# Mutating an antibody Fv against a Streptomyces cupin domain-containing protein

A phenylalanine on one strand of the target, a cupin domain-containing protein from Streptomyces, offered an aromatic face in a site rich in polar and charged residues. This walk-through follows a ranked series of antibody Fv variants modelled against that site. All structures and binding effects here were computed, and none was measured.

Target sequence: MTTTAKPSVQHEDEQVRVTRWDFEPDTRTGRHVHEHDYVVVPVVDGRISAFAPDGTVTESQLRAGESYARPAGVEHDVVNTGGTWLAFVEIELKGTSKAVA

Starting Fv: VH: EVQLVQSGAEVKKPGSSVKVSCKASGGTFRDHAISWVRQAPGQGLEWMGGILPFFDTINYAQKFQGRVTITADESTSTAYMELSSLRSEDTAVYYCARGLLLTPNGKYLGSSWGQGTLVTVSS VL: NFMLTQPHSVSESPGKTVTISCTRSSGSITSNYIYWYQQRPGSAPTTVIYRNNNRPSGVPDRFSGSIDSSSNSASLTISGLKTEDEADYYCQSAKFYGLSLVFGGGTKLTVL

The predicted pose of the binder on its target:
């Protein structure tokens, strides 16, 4: 039985890392700390829960194509708690000051 | 709003067992750790253990290891704590408690304690 | 493993300010978030501070929490004391996804 969601790095350079995450129900990223600010782009509607070391839970309802951003420094384990397969694309911003046209 | 409702008070003889239930409403049951905390008359709060159903993970305080069994039934959104080999010093109010729930933006959505279950152990 | 130590009791007059301390015995107070609970006689505890210094909705802003790394302690401060603030107060730390809790011994606040 797989307990871990599947990451696939789609692109990485000095400015960004783009990772697609595929989640069967109840699978998870594992506990981690985000080194960079990041953007999440949901591929489908779904529900995730983020579990923090102090027992705090953050529940998020994802809507396909409705992207959102989060700051660096968050420590959590992200889990598909929605009962159906889901995926999102995670875009990590490596501290670039350049604007992209 | 999250509510935790516990089973009613019990009177038990030394050497027997007690099983207290804690039914959760509001929010998603399996995503949250449920802790069991007791309070003897005039005493402070004492953590006994907890369960996080999502990860199928249980942790017991060392003092209660071997005497306490914590379980959960996701289909009824109910956690249980069973304490065996009861002694008079196990007379206490037993609470279940659920941790902090936040929105993605960090807004407080709740944490809660059950109303408590008095367990009296007397010969 | 660590302990959280609180004074057994504190007292102060209505309208004044009281501070209740919570000192961690080993490891840094900053390693884990601190929660504060209020418990009135015959009632279950309720949360007055979460994650060091945040108030749940409905908790008056005269309740505040702070962390002092130099004394390895957390504090609950209640300003503008009211007689309704008379209660027992507990600090708590948590780890392991909320599956390892440590409570302070509790402080009885008397408002005279």
């Amino acid at each position: 039985m797989t307990t871990t969601a599947k990451p696939s790095v789609q692109h990485e350079d000095e400015q960004v890392r783009v990772t697609r995450w595929d989640f069967e129900p109840d699978t998870r990223t594992g506990r981690h700390v985000h080194e960079h600010d990041y953007v999440v782009v949901p591929v489908v509607d779904g529900r995730i829960s983020a579990f923090a070391p102090d027992g705090t839970v953050t529940e998020s309802q994802l809507r396909a194509g409705e992207s959102y951003a989060r700051p660096a420094g968050v420590e959590h384990d992200v889990v598909n708690t929605g009962g159906t397969w889901l995926a999102f694309v995670e875009i990590e911003l490596k501290g670039t000051s350049k604007a992209v046209a | 709003e999250v509510q935790l409702v516990q089973s009613g008070a019990e009177v038990k003889k030394p050497g027997s067992s007690v099983k207290v239930s804690c039914k959760a409403s509001g929010g998603t049951f399996r995503d949250h750790a449920i802790s069991w905390v007791r309070q003897a008359p005039g005493q402070g709060l004492e953590w006994m253990g907890g369960i996080l159903p999502f990860f199928d993970t249980i942790n017991y305080a060392q003092k209660f290891q071997g005497r306490v069994t914590i379980t959960a039934d996701e289909s009824t959104s109910t956690a249980y704590m069973e304490l065996s080999s009861l002694r008079s010093e196990d007379t206490a109010v037993y609470y279940c408690a659920r941790g902090l729930l936040l929105t993605p933006n960090g807004k407080y959505l709740g944490s809660s304690w059950g109303q408590g279950t008095l367990v009296t152990v007397s010969s | 493993n660590f302990m959280l130590t609180q004074p057994h009791s504190v007292s102060e007059s209505p309208g004044k300010t009281v501070t209740i301390s919570c000192t961690r015995s080993s490891g840094s107070i900053t390693s884990n978030y601190i929660y504060w609970y209020q418990q009135r006689p015959g009632s279950a505890p309720t949360t007055v501070i979460y994650r060091n210094n945040n108030r749940p909705s409905g908790v008056p802003d005269r309740f505040s929490g702070s962390i002092d790394s130099s004394s390895n302690s957390a504090s609950l401060t209640i300003s503008g004391l009211k007689t309704e603030d008379e209660a027992d107060y507990y600090c708590q730390s948590a780890k392991f996804y909320g599956l390892s809790l440590v409570f302070g011994g509790g402080t009885k606040l008397t408002v005279l």

Binder residues carry H: for the heavy chain or L: for the light, and target residues have no prefix. Numbering runs sequentially along each chain, without an antibody scheme.

In the starting model, CDR-H2 covered that phenylalanine, F51. CDR-H3 paired with the backbone of the strand at V57, and the light chain surrounded the loop at P53 and D54. In each round, a script made two mutations in the best design so far, called the template. Pairing means that an outcome seldom reveals what either mutation did alone.

## Round 1: H:L101→F/L:Y97→L

H:L101 in CDR-H3 rested against E59. L:Y97 in CDR-L3 touched F51, A52 and D77, and its backbone hydrogen-bonded to that of P53. The predicted effect on binding, judged against the template, was a reduction.

The variant could not be placed reliably, so its contacts were unknown. Leucine may have covered less of the target than the tyrosine ring, or phenylalanine may have fitted poorly beside E59.

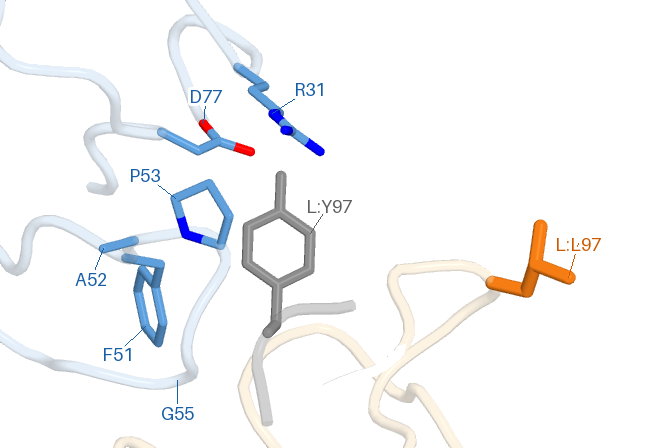
L:Y97→L, laid onto the earlier design's pose near F51, A52, P53 and D77, with the old side chain gray, the new one orange and target residues blue. These views use one predicted model apiece and draw its polar contacts as dashes; the text counts only contacts that most of the models share.

## Round 2: H:L102→H/L:Y97→E

H:L102 in CDR-H3 lay against T56 and shared a backbone hydrogen bond with V57, while L:Y97 met F51, A52 and D77. For binding, the pair was predicted to be strongly detrimental.

No dependable pose emerged. Both mutations exchanged packing surface for polarity, and a glutamate near D77 could have added repulsion.

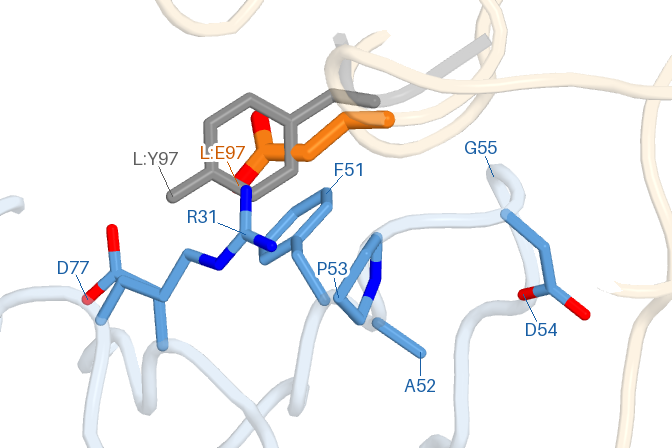
L:Y97→E, with target F51, A52, D54 and D77.

## Round 3: H:R30→D/H:L100→R

H:R30 in CDR-H1 formed a salt bridge with D26. H:L100 in CDR-H3 touched T56 and bonded to the V57 backbone. The variant's computed affinity came out behind the template's.

Its placement was uncertain. Reversing the charge opposite D26 plausibly turned attraction into repulsion, though the new arginine may also have carried a cost.

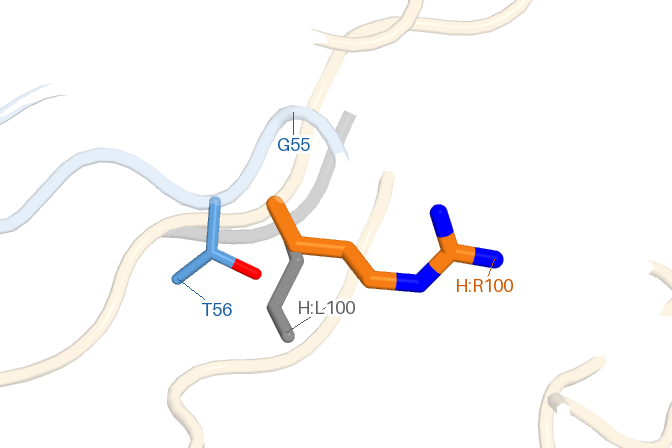
H:L100→R beside target G55 and T56.

## Round 4: H:R30→N/H:T103→Y

H:R30, the partner of D26, changed together with H:T103, a CDR-H3 residue that only grazed T58. Predicted binding went down.

The model did not settle on a pose. Neutral asparagine cannot form a salt bridge, which offered one explanation, and the bulk of the new tyrosine offered another.

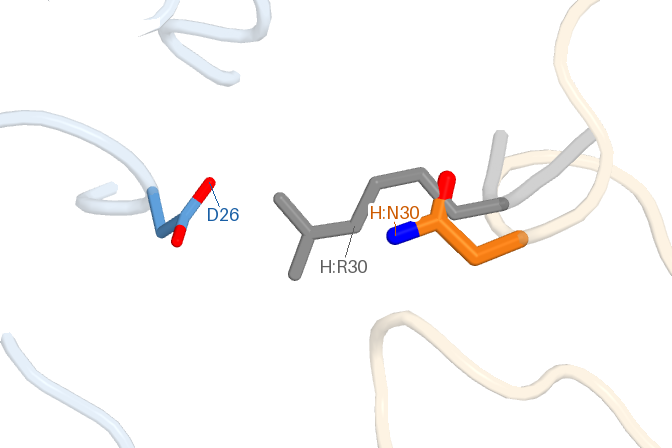
H:R30→N beside target D26.

## Round 5: H:H32→F/L:F96→G

H:H32 in CDR-H1 touched V57 and hydrogen-bonded to E59. L:F96 in CDR-L3 held P53 backbone to backbone. The variant was expected to bind about as well as the template, which remained the starting design.

H:F32 kept the V57 contact without the E59 bond, and L:G96 kept the P53 bond. A backbone hydrogen bond can survive the loss of an entire side chain, which probably explained why glycine was tolerated.

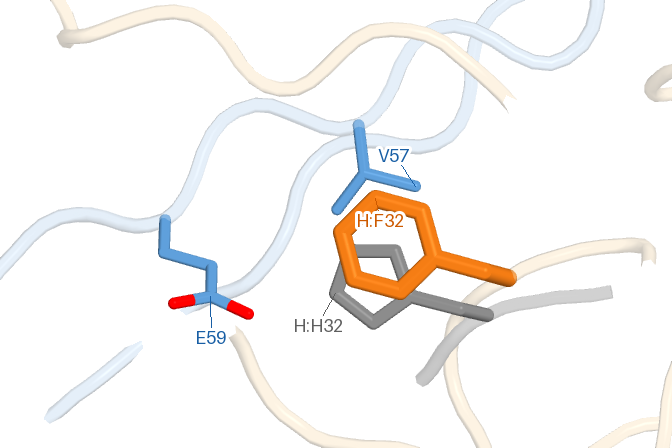
H:H32→F beside target V57 and E59.

## Round 6: H:D31→I/L:F96→D

H:D31 in CDR-H1 made a salt bridge with R47, hydrogen-bonded to S49 and touched F51, but sat near the like charge of E59. L:F96 bonded to the P53 backbone. The modelled effect on binding was an improvement, and the variant became the template.

H:I31 nestled against F51, V57 and E59, while L:D96 retained the backbone bond. The old aspartate's polar contacts disappeared, as did the hydrogen bonds from H:T28 to R47 and from H:H32 to E59. Nonpolar packing and relief from repulsion may have outweighed those losses, although the light-chain mutation could have contributed.

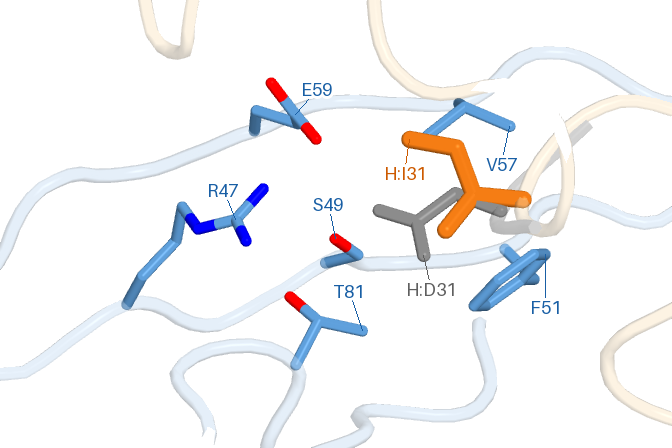
H:D31→I among target R47, S49, F51, V57 and E59.

## Round 7: L:K95→L/L:Y97→F

In CDR-L3, L:K95 brushed P53, and L:Y97 now lay against R31, F51 and A52. The pair was predicted to be neutral for binding and was not kept.

L:L95 stayed marginal. L:F97 preserved the tyrosine's contacts, including the backbone bond, and added packing with P53 and D77. The hydroxyl therefore seemed dispensable.

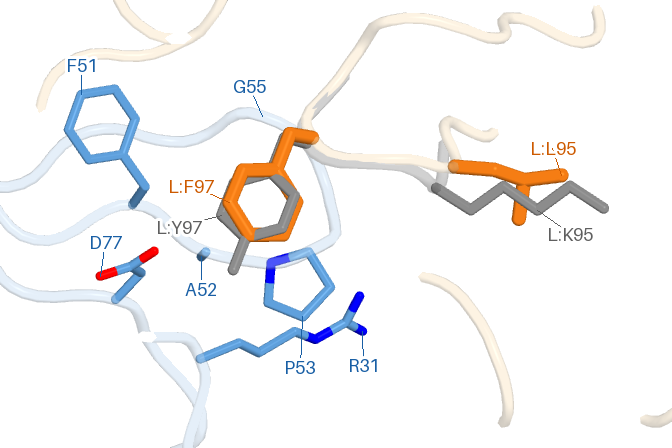
L:Y97→F and L:K95→L near target R31, F51, A52, P53 and D77.

## Round 8: H:L102→Y/L:G98→W

H:L102 sat along T56 and V57, while L:G98 in CDR-L3 skimmed P53, D54 and G55. The predicted affinity came out far behind the template's.

There was no trustworthy pose to inspect. Either large ring might have crowded the interface, and replacing glycine can also restrict the shapes a loop adopts.

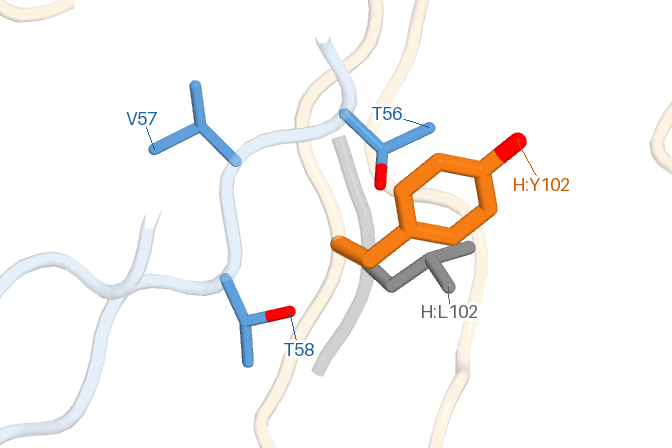
H:L102→Y beside target T56, V57 and T58.

## Round 9: H:L101→Q/L:Y35→I

H:L101 now rested on V57, and L:Y35 in CDR-L1 hydrogen-bonded to D54 and T56. Computed binding went up, and both mutations entered the template.

H:Q101 made only glancing contact with V57 and E59, and L:I35 had no lasting contact with the target. The contacts did not explain the gain.

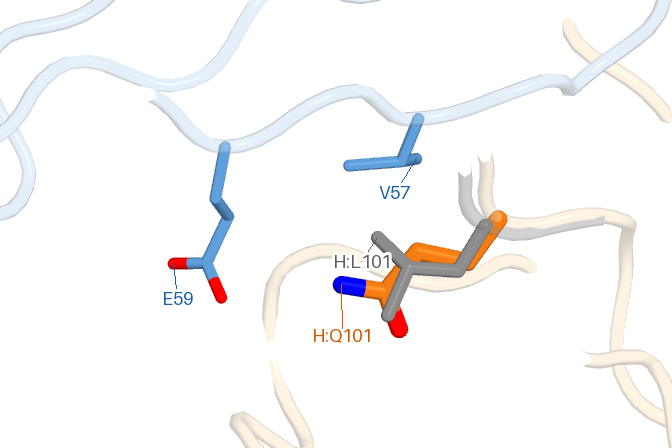
H:L101→Q beside target V57 and E59.

## Round 10: H:F55→Y/H:L100→R

H:F55 in CDR-H2 leaned on R28 and F51, and H:L100 lay against T56. The variant was expected to bind less tightly than the template.

H:Y55 kept its neighbours and added a hydrogen bond to D77. H:R100 retained the V57 backbone bond, formed a salt bridge with D54 and traded packing on T56 for a hydrogen bond. Polar groups must shed water to enter an interface, and these new bonds may not have repaid that cost.

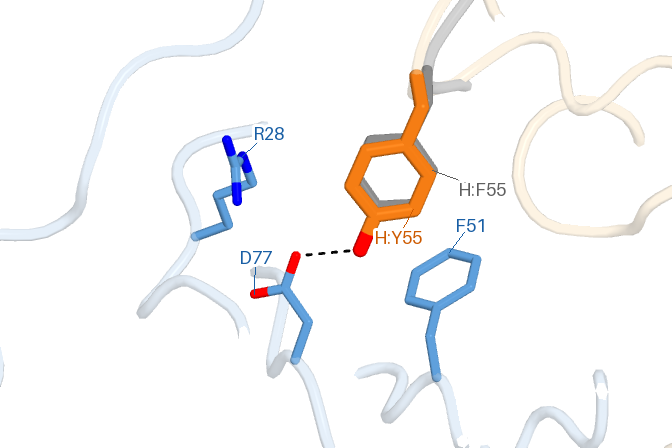
H:F55→Y among target R28, F51 and D77.

## Round 11: H:T28→H/L:A94→K

H:T28 in CDR-H1 scarcely reached E59, and L:A94 in CDR-L3 lightly touched D54. The predicted effect on binding was a large reduction.

H:H28 hydrogen-bonded to R47 and E59, while L:K94 pressed against D54 and bonded to the P53 backbone. Elsewhere, H:F54 lost F51, and L:Y97 lost both F51 and A52. The larger side chains may have shifted the binder away from this nonpolar patch.

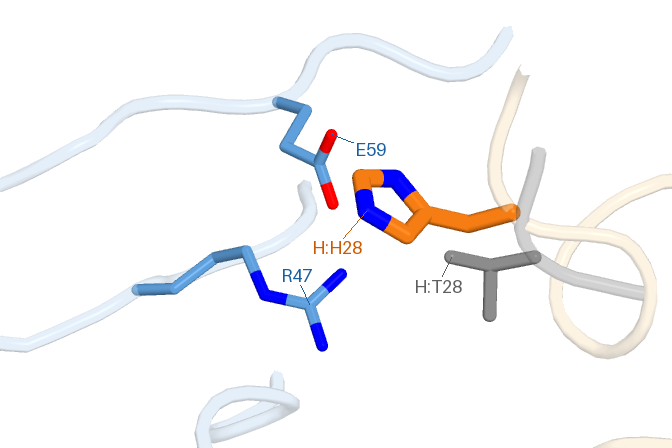
H:T28→H beside target R47 and E59.

## Round 12: H:T57→E/L:I35→Y

Neither H:T57 in CDR-H2 nor L:I35, here returned to tyrosine, had a stable target contact. For binding, the pair was computed to be beneficial, and it was carried forward.

H:E57 formed a salt bridge with R31. L:Y35 recovered its hydrogen bonds to D54 and T56 and rested against D54, while H:F55 gained contact with V79. Either the complementary charge or the restored bonds could have produced the gain.

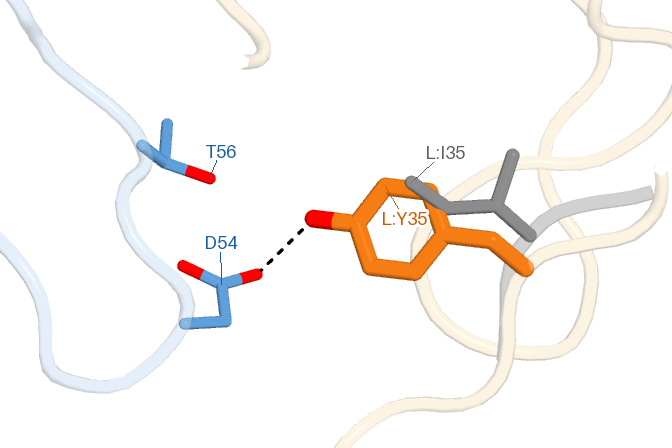
L:I35→Y beside target D54 and T56.

## Round 13: H:L102→E/H:L109→S

Within CDR-H3, H:L102 covered T56, whereas H:L109 had no regular partner on the target. The modelled affinity came out behind the template's.

H:E102 kept the V57 backbone bond but not the T56 packing. L:R51 lost its hydrogen bond to T56 and H:F54 left F51, although H:F55 reached D77 and H:Q101 bonded to E59. A looser fit around T56 was one possible cause, and lost internal support from H:L109 was another.

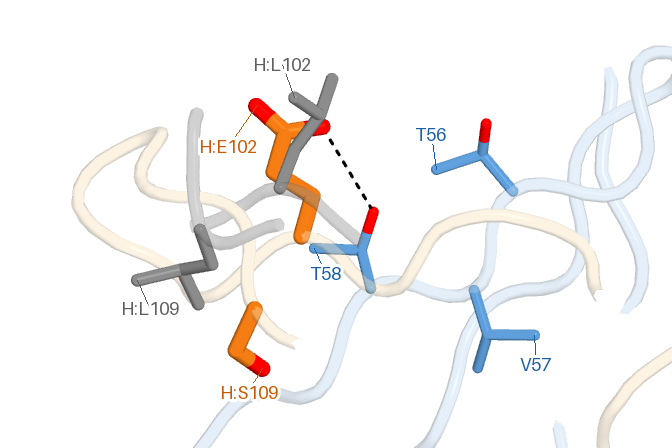
H:L102→E and H:L109→S, with target T56, V57 and T58.

## Round 14: L:K95→M/L:Y97→I

L:K95 grazed P53, while L:Y97 spanned R31, F51, A52 and P53. Predicted binding went down.

Neither new residue stayed in contact with the target. The H:E57 salt bridge and the contact between H:F54 and F51 also vanished, while H:F55 picked up D77 and H:Q101 met V57. Branched isoleucine probably could not fill the place of a flat ring, consistent with the tolerance of phenylalanine in round 7.

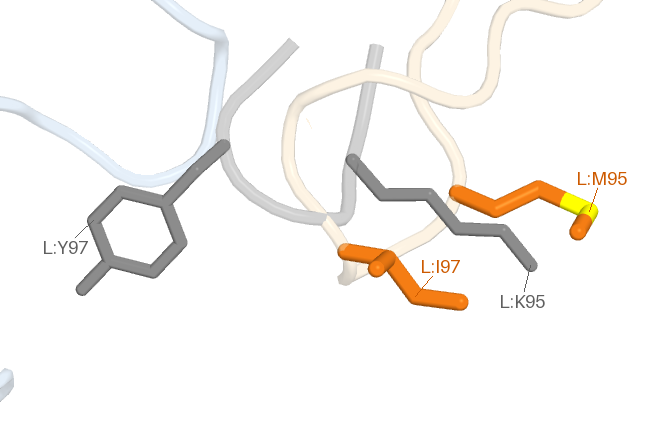
L:Y97→I and L:K95→M, with the old binder laid onto the new pose and no target residue near enough to draw.

## Round 15: H:I31→L/H:Q101→A

H:I31 touched F51, V57 and E59, and H:Q101 just brushed the latter two. The variant was expected to bind about as well as the template and was not adopted.

H:L31 contacted F51 and T81, and H:A101 grazed V57. H:F54 lost F51, and H:F55 exchanged V79 for D77. Leucine apparently served as an alternative nonpolar partner for F51, and the glutamine side chain seemed to matter little.

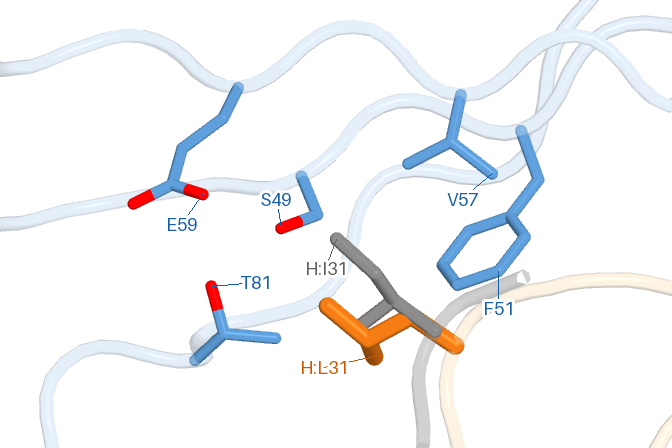
H:I31→L among target F51, V57, E59 and T81.

## Round 16: H:F54→I/H:L102→E

H:F54 in CDR-H2 lay across D26, F51, V79 and T81, and H:L102 rested on T56. The predicted effect on binding was neutral, so the template stayed.

H:I54 only skimmed the ring's former neighbours. H:E102 kept the V57 backbone bond and hydrogen-bonded to T58, perhaps offsetting some lost packing. The result cautioned against blaming round 13 on that glutamate alone.

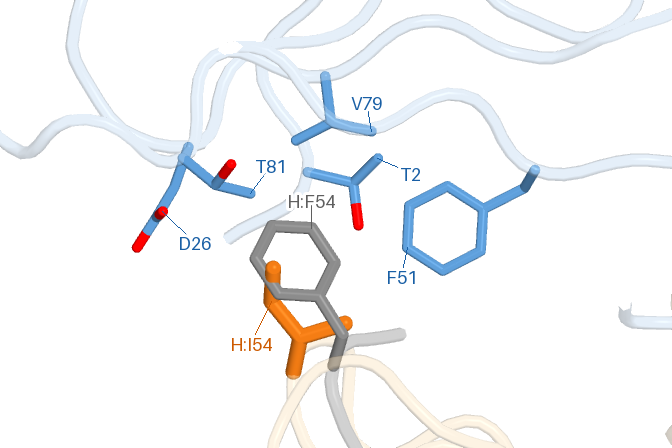
H:F54→I among target D26, F51, V79 and T81.

## Round 17: L:Y35→A/L:R51→N

L:Y35 hydrogen-bonded to D54 and T56. L:R51 in CDR-L2 formed a salt bridge with D54 and both touched and hydrogen-bonded to T56. The computed affinity came out far behind the template's.

L:A35 had no persistent contact, L:N51 hardly reached D54 and T56, and H:F54 lost F51. Since round 9 had tolerated removal of the tyrosine, the likelier cause was losing the arginine, or both partners of D54 at once.

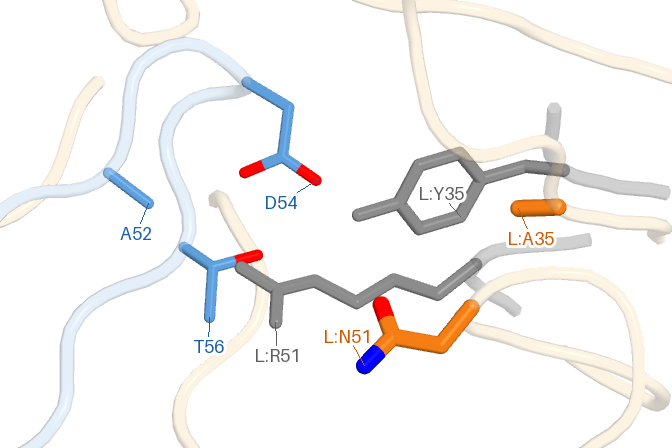
L:R51→N and L:Y35→A near target A52, D54 and T56.

## The best design

The round 12 variant was the best overall, with predicted binding far better than the start's. It carried H:D31→I/H:T57→E/H:L101→Q/L:F96→D, with L:Y35 back as it began. Its modelled interface was only moderately confident.

Final Fv: VH: EVQLVQSGAEVKKPGSSVKVSCKASGGTFRIHAISWVRQAPGQGLEWMGGILPFFDEINYAQKFQGRVTITADESTSTAYMELSSLRSEDTAVYYCARGLQLTPNGKYLGSSWGQGTLVTVSS VL: NFMLTQPHSVSESPGKTVTISCTRSSGSITSNYIYWYQQRPGSAPTTVIYRNNNRPSGVPDRFSGSIDSSSNSASLTISGLKTEDEADYYCQSAKDYGLSLVFGGGTKLTVL

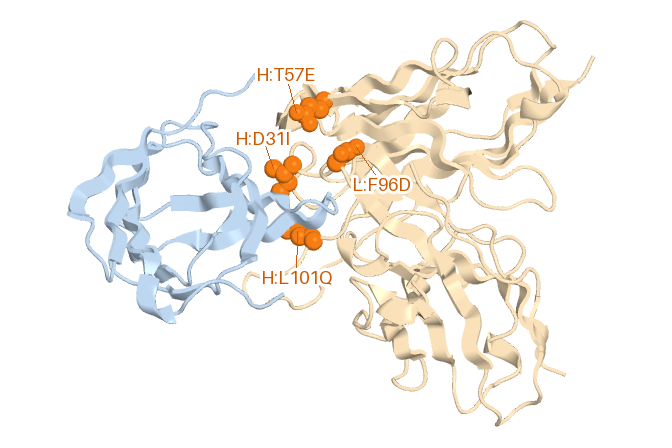
The whole final complex, with the target pale blue, the binder pale orange and side chains that differ from the start as orange spheres.

## What this target wants from a binder

Around F51, the predictions favored nonpolar cover, supplied by H:I31, H:L52, H:F54, H:F55 and L:Y97. Isoleucine or leucine suited H:31, and an aromatic ring, tyrosine or phenylalanine, suited L:97. The ring at H:54 appeared more replaceable.

At the target's charged residues, the predictions favored complementary partners: H:R30 for D26, H:E57 for R31, and L:R51, supported by L:Y35, for D54 and nearby T56. Backbone hydrogen bonds tied H:100 and H:102 to V57 and L:97 to P53. Leucine was the safest choice at both heavy-chain positions, though glutamate at H:102 was tolerated in one pairing. Between them, H:101 accepted glutamine or alanine.

The predictions disfavored variants that removed the L:97 ring or the arginine at H:30 or L:51, put arginine at H:100 or a ring at H:102, or enlarged L:94 or L:98 beside the P53–D54 loop. Each of these was inferred from paired mutations. Additional polar bonds did not reliably improve predicted binding, particularly when existing packing was given up to make them.